# Interface substitutions in a nanobody against a cyanobacterial response regulator

The target is a response regulator from Cyanobacteriota, possibly one domain of a larger protein. Its site is a mostly helical surface near the C terminus, where a hydrophobic patch lies among polar and charged side chains.

Target sequence: MQQILIAEDEPRITAFVEKGLRKFGYDTTIANNGYEALQFAQTRPFDVILLDLGLPGKDGWFVLDEIRRLKQQALVIIVTARDGESDRAESMRRGASDYITKPFRFSDLLACIQVHLSHRV

Starting nanobody (VHH) sequence: EVQLVESGGGLVQPGGSLTLSCAASGSTSGIIFMAWYRQAPGKKRELVAGITTSGIKMYMDSVKGRFTISRDNAKNSVYLQMNSLRAEDTAVYYCAALVPGPTATQYWGQGTLVTVSS

In silico complex, binder last:
């Protein structure tokens, strides 16, 4: 069962995303702040990490950099209300696999996840 | 069951343009993503461009700025406008549709050949 870390502090969004992903056969772990997100990413392997750059605690950019320094092989998909093209370009430069702005449809998130997973060995 | 029919392939000179079309039929309500893949001889099939039902687009790096994917939801069709074509774009282009599930199902068309040669 593929493992997804949901790094998001908004309860309605985490509930929405977790419910949808579990329906499609994923196991989910929720981190409500950057400290939890980094702790989970350091201690367990994940197939996908959904990272909100606006998480409280650690700066989301710092979390992204640390996940990549750990050589964590997870796909990192940024899911955030920040919609600037410079933020998108910067996240991709720092090793994100994709970037989704809020609000989003669950089907768009799912398509993003499943397309990127189909391209990994 | 989803059926995909591609069209628009052909022979074109470097720098030229082509538009590929793909029409989906059958049980299309479950499709969340449609895409164009390509496969050159001796190479692995690779994603060229894709689009979600809401219009979110993705492109491989080498085609960004040259290729544009678009979708006509009423016709369950996707299009790939290919501009500034290069010899390395020569490949069989396949339309694909993704239906989600615990094991996602990807449907494929038969492919349409694009040859870029002077």
């Amino acid at each position: 069962m593929q493992q997804i870390l949901i790094a998001e502090d908004e309860p309605r969004i985490t509930a929405f995303v977790e419910k949808g992903l579990r329906k499609f056969g994923y196991d989910t772990t929720i981190a409500n702040n950057g400290y939890e997100a980094l702790q989970f990413a350091q201690t367990r392997p994940f197939d996908v990490i959904l990272l909100d750059l606006g998480l409280p605690g650690k700066d989301g950019w710092f979390v992204l950099d640390e996940i990549r320094r750990l050589k964590q092989q997870a796909l990192v998909i940024i899911v955030t209300a920040r919609d600037g093209e410079s933020d998108r370009a910067e996240s991709m430069r720092r090793g994100a696999s994709d970037y989704i702005t809020k609000p989003f449809r669950f089907s768009d998130l799912l398509a993003c996840i499943q397309v990127h997973l189909s391209h990994r060995v | 069951e989803v059926q995909l029919v591609e069209s628009g392939g052909g022979l074109v000179q470097p720098g030229g343009s082509l538009t590929l079309s793909c029409a989906a039929s059958g049980s299309t309500s479950g499709i969340i993503f449609m895409a164009w893949y390509r496969q050159a001889p001796g190479k692995k099939r690779e994603l060229v461009a894709g689009i979600t039902t809401s219009g979110i687009k993705m492109y491989m790096d080498s085609v960004k700025g040259r290729f544009t994917i678009s979708r006509d939801n009423a016709k369950n069709s996707v299009y790939l406008q290919m501009n500034s074509l290069r010899a390395e774009d020569t490949a069989v282009y396949y339309c694909a549709a993704l239906v989600p599930g615990p094991t996602a199902t990807q449907y494929w068309g038969q492919g349409t050949l694009v040859t870029v040669s002077s």

All structures and binding changes described here are computational predictions, not laboratory measurements. Residues are numbered sequentially along each chain, without an antibody numbering scheme.

In the starting design, Ile32 and Phe33 of the binder's first complementarity-determining loop (CDR1) cover target Leu110, Ala111 and Val115. CDR2 gathers around target Asp108, CDR3 meets target Phe24, Leu110 and Gln114, and framework residues Tyr37 and Leu47 rest against target His119. Each trial makes one substitution in the template, meaning the best design so far, and is compared with it.

## Trial 1: Pro100→Tyr

Binder Pro100, in CDR3, lies against target Phe24 and Leu110. Replacing it with tyrosine is predicted to impair binding severely. No reliable complex emerges, so the cause can only be inferred: a large aromatic ring may not fit where the compact proline sits.

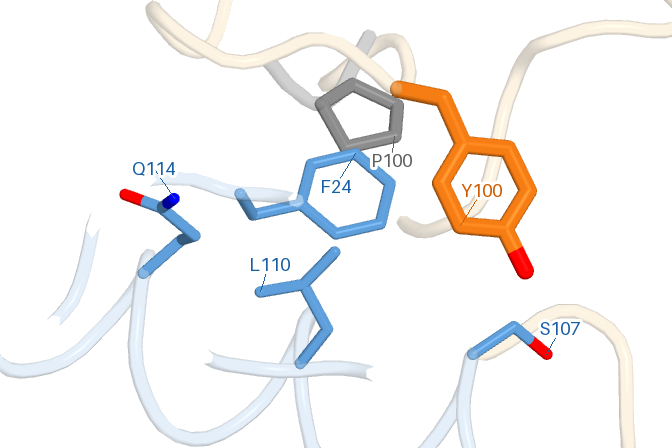
Pro100→Tyr with target Phe24, Ser107, Leu110 and Gln114; in close-ups the old side chain is gray, the new one orange and target residues blue. Only one of the repeated predictions is pictured each time, with dashes for its possible hydrogen bonds; the text goes by what most predictions agree on, which may be fewer bonds.

## Trial 2: Pro100→Met

Flexible, nonpolar methionine takes the place of the same proline beside target Phe24 and Leu110. Predicted affinity decreases sharply, and the binder's position becomes uncertain. Hydrophobicity alone seems insufficient, perhaps because proline also restrains the loop backbone.

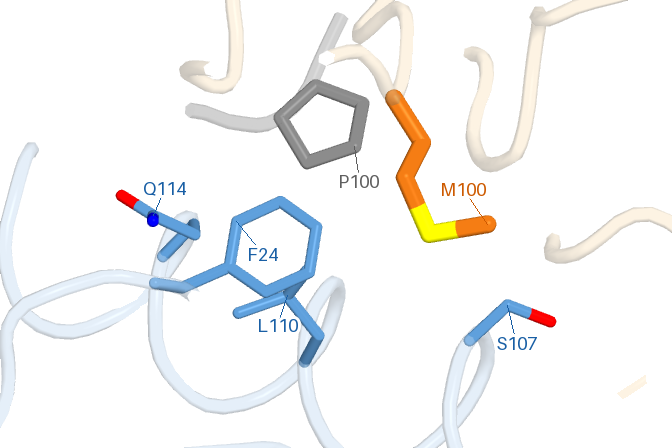
Pro100→Met with target Phe24, Ser107, Leu110 and Gln114.

## Trial 3: Pro100→Val

Valine offers target Phe24 and Leu110 a side chain close in size to the binder proline they contact. By the model, this variant is much less likely to bind. It has no dependable placement, which suggests that ring shape or backbone geometry matters beyond volume.

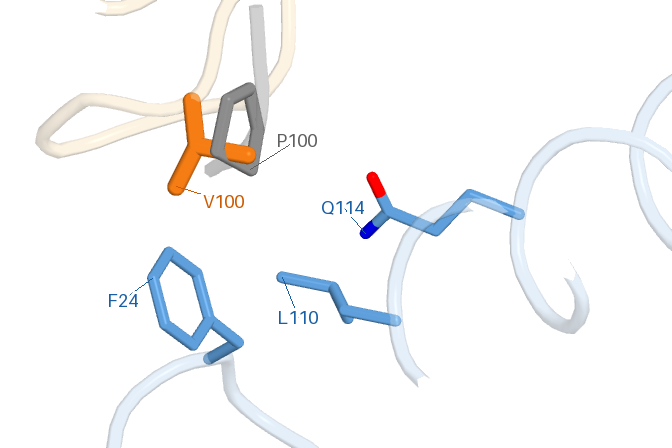
Pro100→Val, superposed on the template's pose, with target Phe24, Leu110 and Gln114.

## Trial 4: Ile32→His

Binder Ile32, in CDR1, rests on target Leu110 and Ala111. With histidine here, predicted affinity decreases greatly. The new contacts cannot be read with confidence, but a polar imidazole is plausibly a poor partner for two aliphatic side chains.

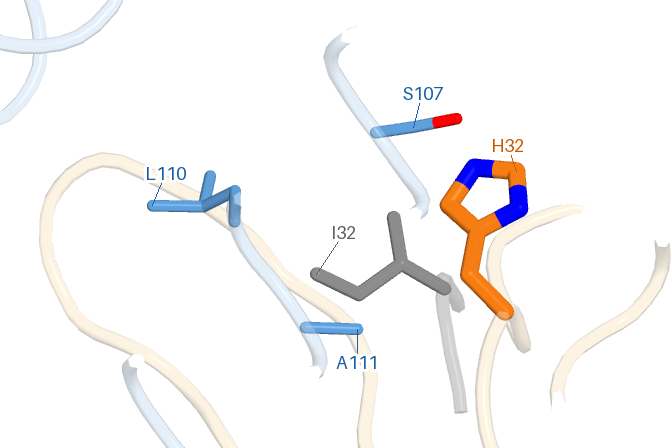
Ile32→His with target Ser107, Leu110 and Ala111.

## Trial 5: Pro100→Leu

Leucine, a common partner for aromatic and aliphatic groups, replaces binder Pro100 at target Phe24 and Leu110. The substitution is predicted to impair binding strongly and leaves the complex ill defined. Added bulk and lost backbone restraint could both contribute.

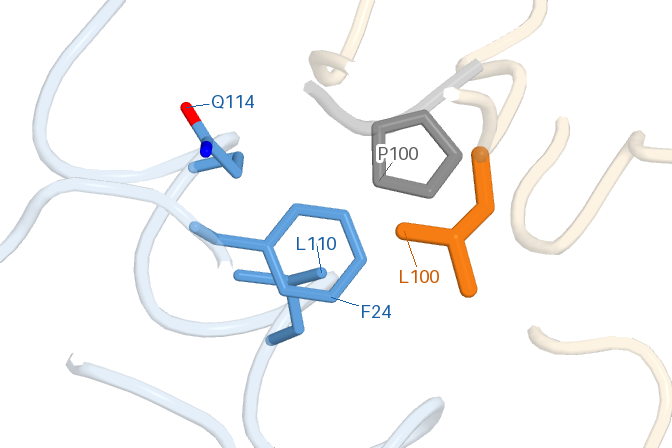
Pro100→Leu with target Phe24, Leu110 and Gln114.

## Trial 6: Leu98→Tyr

Binder Leu98, in CDR3, only grazes target Ala111, Gln114 and Val115. The tyrosine variant is far less likely to bind, by the model, and cannot be placed reliably. Light contact need not mean spare room, and the ring may crowd the helix or neighboring binder residues.

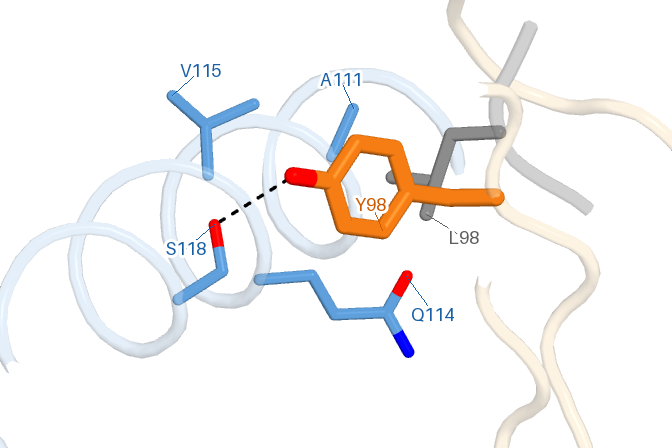
Leu98→Tyr with target Ala111, Gln114, Val115 and Ser118.

## Trial 7: Phe33→Tyr

This substitution adds a hydroxyl to binder Phe33, the CDR1 ring covering target Ala111 and Val115. Predicted affinity decreases. The resulting geometry is uncertain, though burying a hydroxyl against nonpolar surface without a hydrogen-bond partner would be costly.

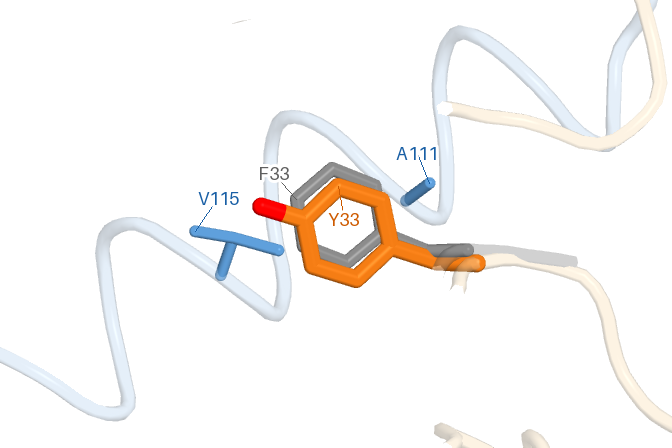
Phe33→Tyr with target Ala111 and Val115.

## Trial 8: Ile56→Phe

Binder Ile56, in CDR2, leans on target Asp108. Phenylalanine at this position is predicted to improve binding, and the variant becomes the template. The ring keeps the Asp108 contact and reaches target Ile100 on a nearby strand, while binder Met58 now meets target Cys112. The gain probably comes from extending nonpolar packing beyond the helix.

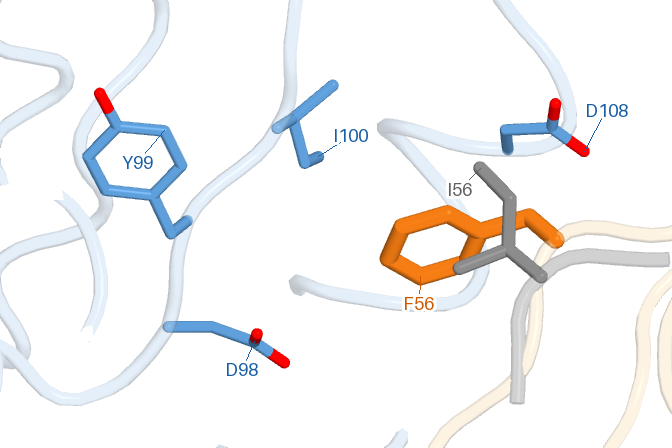
Ile56→Phe with target Asp98, Tyr99, Ile100 and Asp108.

## Trial 9: Ser54→Lys

Binder Ser54, in CDR2, hydrogen-bonds to target Asp108 and lies against target Arg105. Lysine makes the design much less likely to bind, by the model, and no trustworthy arrangement results. Although lysine could pair with aspartate, it is probably too long to reproduce serine's bond, and Arg105 may repel it.

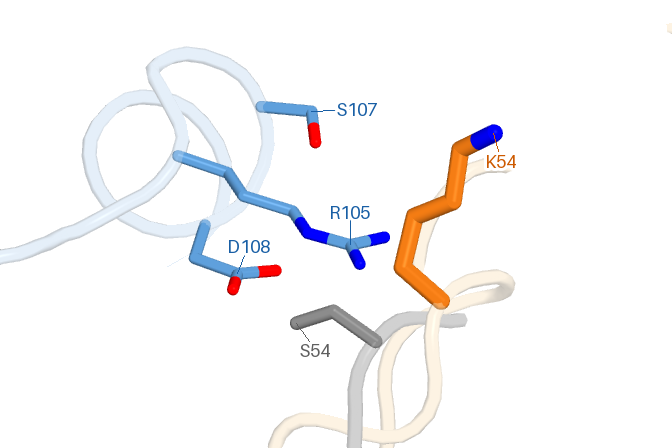
Ser54→Lys with target Arg105, Ser107 and Asp108.

## Trial 10: Phe33→Ser

Serine removes the ring that binder Phe33 holds against target Ala111 and Val115. This is predicted to impair binding. Ser33 only brushes those residues, and the interface shifts. Binder Tyr37 gains a hydrogen bond to the target Val115 backbone and a contact with target Ser118, and binder Leu47 meets Val115. CDR3, however, loses its Pro100 contact with target Leu110 and its Gly101 hydrogen bond to target Gln114. The added framework contacts apparently do not compensate.

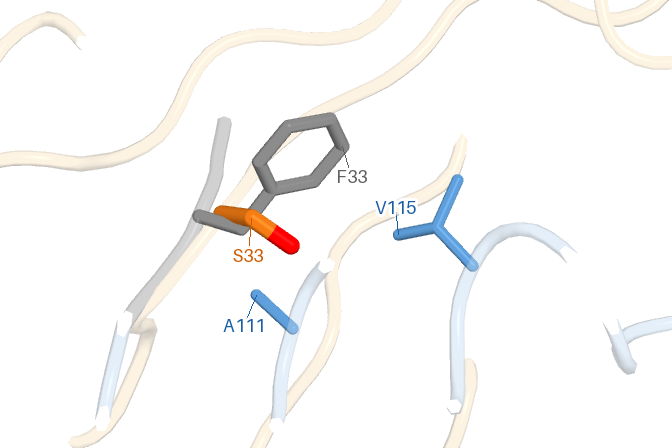
Phe33→Ser with target Ala111 and Val115.

## Trial 11: Gln106→Met

Binder Gln106, in CDR3, makes only glancing contact with target Ser118. With methionine, predicted affinity increases greatly, and the substitution joins Phe56 in the template. Met106 touches Ser118 just as lightly, so the contacts do not explain the gain. An effect on the conformation of CDR3 is one possibility.

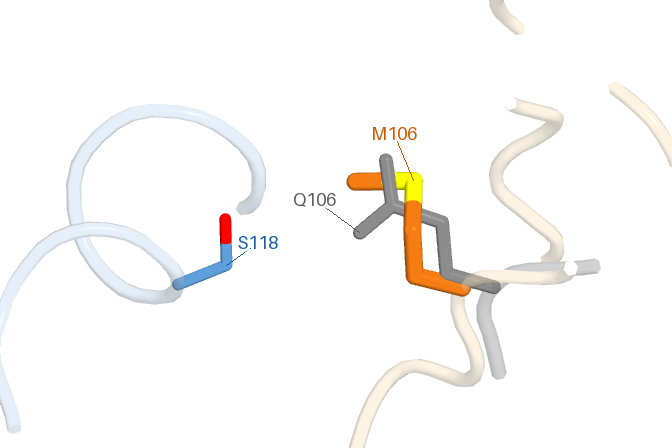
Gln106→Met with target Ser118.

## Trial 12: Pro100→Val

Valine again replaces binder Pro100 at target Phe24 and Leu110, now in the template carrying Phe56 and Met106. The variant is much less likely to bind, by the model. Val100 retains only Phe24, and hydrogen bonds from binder Tyr37 to target His119 and from binder Gly101 to target Gln114 disappear. Binder Ile32 trades target Ala111 for Ser107, and binder Met58 picks up target Val115. A local change in the loop thus seems to unsettle the wider interface.

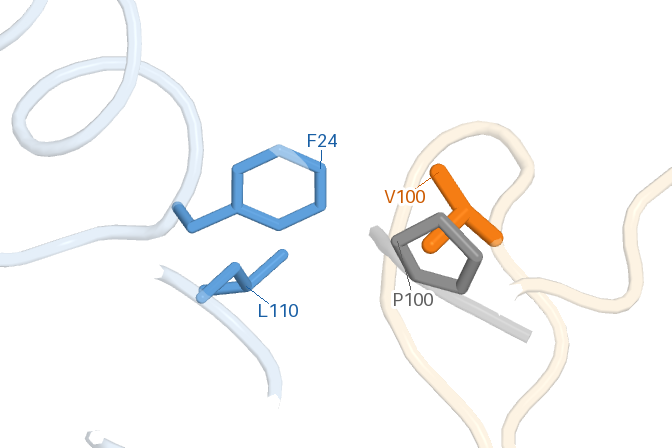
Pro100→Val with target Phe24 and Leu110, the template superposed on the variant's pose.

## Trial 13: Pro100→Met

Methionine is also retried in this template, replacing the binder proline that contacts target Phe24 and Leu110. Predicted affinity decreases steeply. Met100 keeps both partners and adds target Ser107, but binder Ile32 slips from Leu110 to Ser107, binder Phe56 leaves target Asp108, and binder Gly101 loses its bond to target Gln114. The longer side chain appears to gain contact by displacing its neighbors.

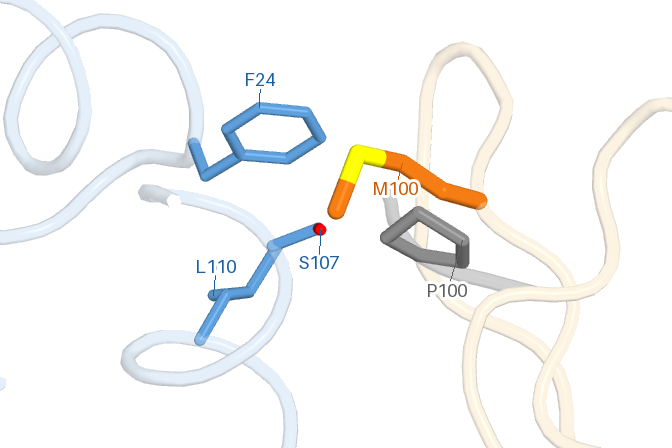
Pro100→Met with target Phe24, Ser107 and Leu110, the template superposed on the variant's pose.

## Trial 14: Gly101→Met

Binder Gly101, in CDR3, hydrogen-bonds through its backbone to target Gln114. Methionine here is predicted to impair binding. In place of that bond, Met101 lies against target Phe24, while binder Pro102 loses its own contact with that ring. Glycine may permit a turn that a residue with a side chain distorts.

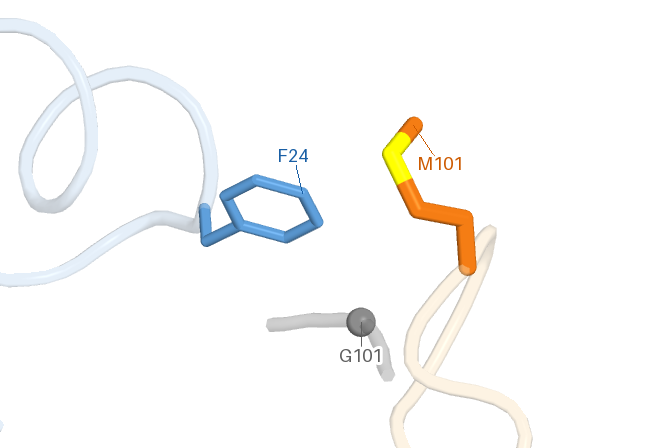
Gly101→Met with target Phe24.

## Trial 15: Pro102→Gly

Glycine replaces binder Pro102, a CDR3 residue resting on target Phe24. Predicted affinity is essentially unchanged, and the template keeps proline. Gly102 scarcely reaches Phe24, while binder Leu98 gains a contact with target Val115. Either this proline contributes little or the new contact offsets its loss.

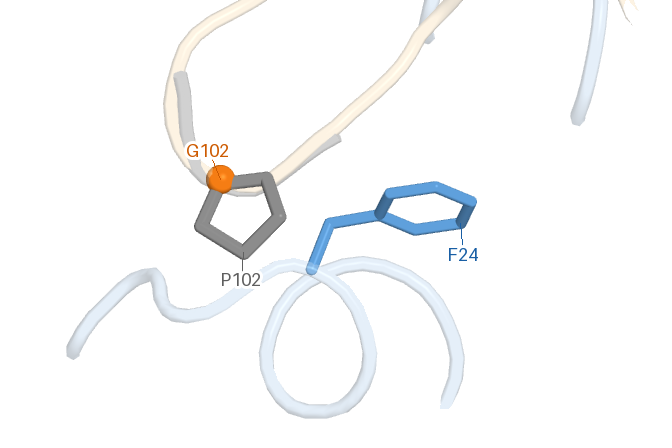
Pro102→Gly with target Phe24.

## Trial 16: Ile32→Thr

Threonine keeps the β-branching of binder Ile32, which covers target Leu110 and Ala111, but is smaller and polar. By the model, the variant is far less likely to bind. Thr32 holds no consistent target contact, and binder Pro100 also loses Leu110. Together with the histidine result, this suggests a need for nonpolar bulk.

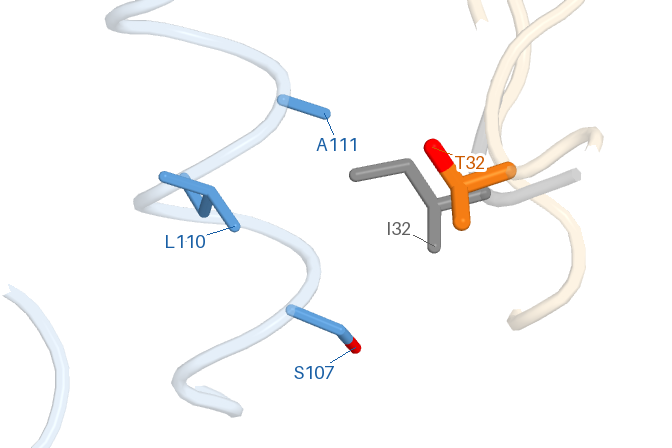
Ile32→Thr with target Ser107, Leu110 and Ala111.

## Trial 17: Ser54→Asp

Aspartate replaces binder Ser54, which touches target Arg105 and hydrogen-bonds to target Asp108. The substitution is predicted to impair binding severely, with no credible placement of the binder. Repulsion from Asp108 is a likely cause. Since both lysine and aspartate fare badly, the position appears to suit a small, neutral hydrogen-bond donor.

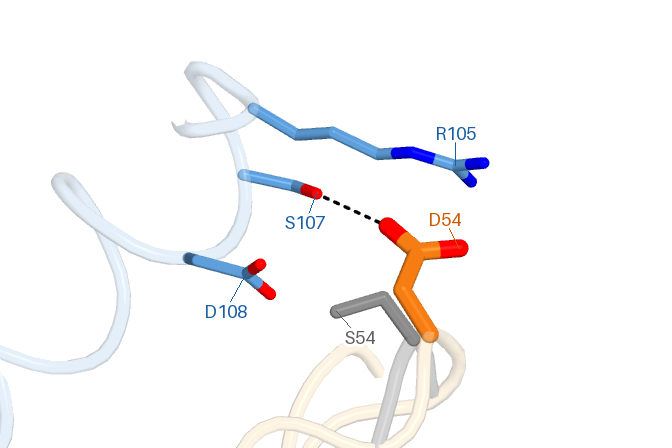
Ser54→Asp with target Arg105, Ser107 and Asp108.

## Trial 18: Pro100→Ala

Alanine leaves only a methyl group where binder Pro100 meets target Phe24 and Leu110. Predicted affinity decreases, though less than with the larger replacements. Ala100 retains Phe24 but not Leu110, and binder Pro102 loses Phe24. A small residue probably avoids crowding while still lacking proline's fit and rigidity.

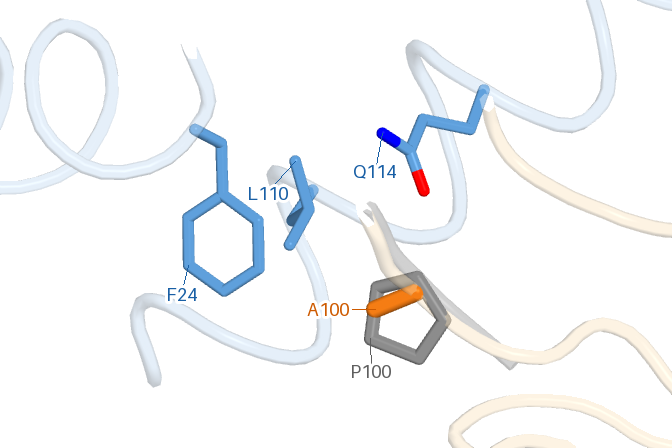
Pro100→Ala with target Phe24, Leu110 and Gln114.

## Trial 19: Thr52→His

Binder Thr52, in CDR2, sits against target Asp108 and hydrogen-bonds to it. The histidine variant is much less likely to bind, by the model, and its orientation on the target is unresolved. The bulkier ring probably cannot donate a hydrogen bond from where the hydroxyl does.

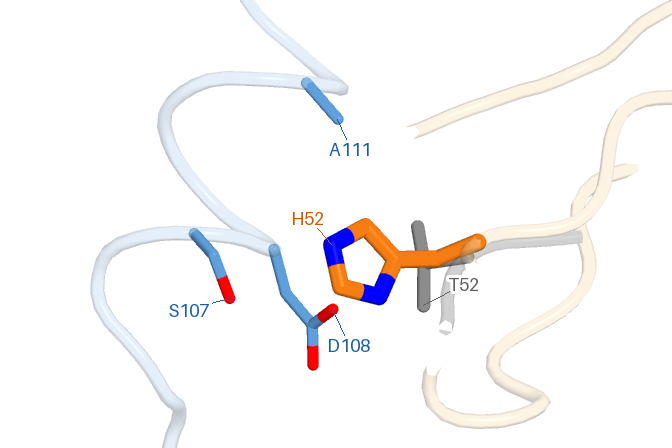
Thr52→His with target Ser107, Asp108 and Ala111.

## Final design: Ile56→Phe + Gln106→Met

The best design in the series is the template from trial 11, which carries Ile56→Phe + Gln106→Met. Its predicted affinity is far higher than that of the starting design, and its interface is modelled with confidence.

Final sequence: EVQLVESGGGLVQPGGSLTLSCAASGSTSGIIFMAWYRQAPGKKRELVAGITTSGFKMYMDSVKGRFTISRDNAKNSVYLQMNSLRAEDTAVYYCAALVPGPTATMYWGQGTLVTVSS

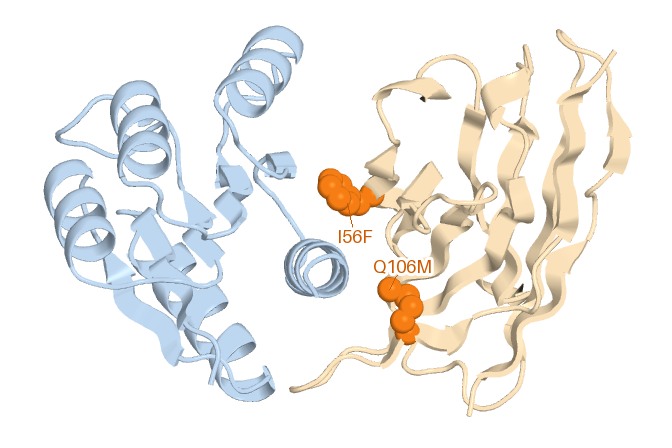
The final complex, with the target pale blue, the binder pale orange and the side chains of Ile56→Phe + Gln106→Met as orange spheres.

## What the target wants from a binder

The predictions favor closely fitted nonpolar side chains over target Phe24, Leu110, Ala111 and Val115. On the binder, these are an aliphatic Ile32, an aromatic Phe33 without a hydroxyl, and a compact, rigid Pro100, which outranks all five replacements tried. Glycine is preferred to methionine at binder position 101, where the backbone bonds to target Gln114, whereas position 102 tolerates either proline or glycine.

Around target Asp108, the predictions favor the small hydroxyl side chains of binder Thr52 and Ser54, with an aromatic ring at position 56 extending to target Ile100. Methionine is strongly preferred to glutamine at binder position 106, for reasons the contacts do not reveal. Binder Tyr37 and Leu47 engage target His119, but neither is varied, so their importance is untested.

The changes to avoid, by these predictions, are charge at binder position 54, polarity at 32 or 33, bulky rings at 52 or 98, and replacement of the Pro100–Gly101 pair. An added contact is not enough by itself, since several lower-ranked variants gain packing while losing the hydrogen bond to target Gln114.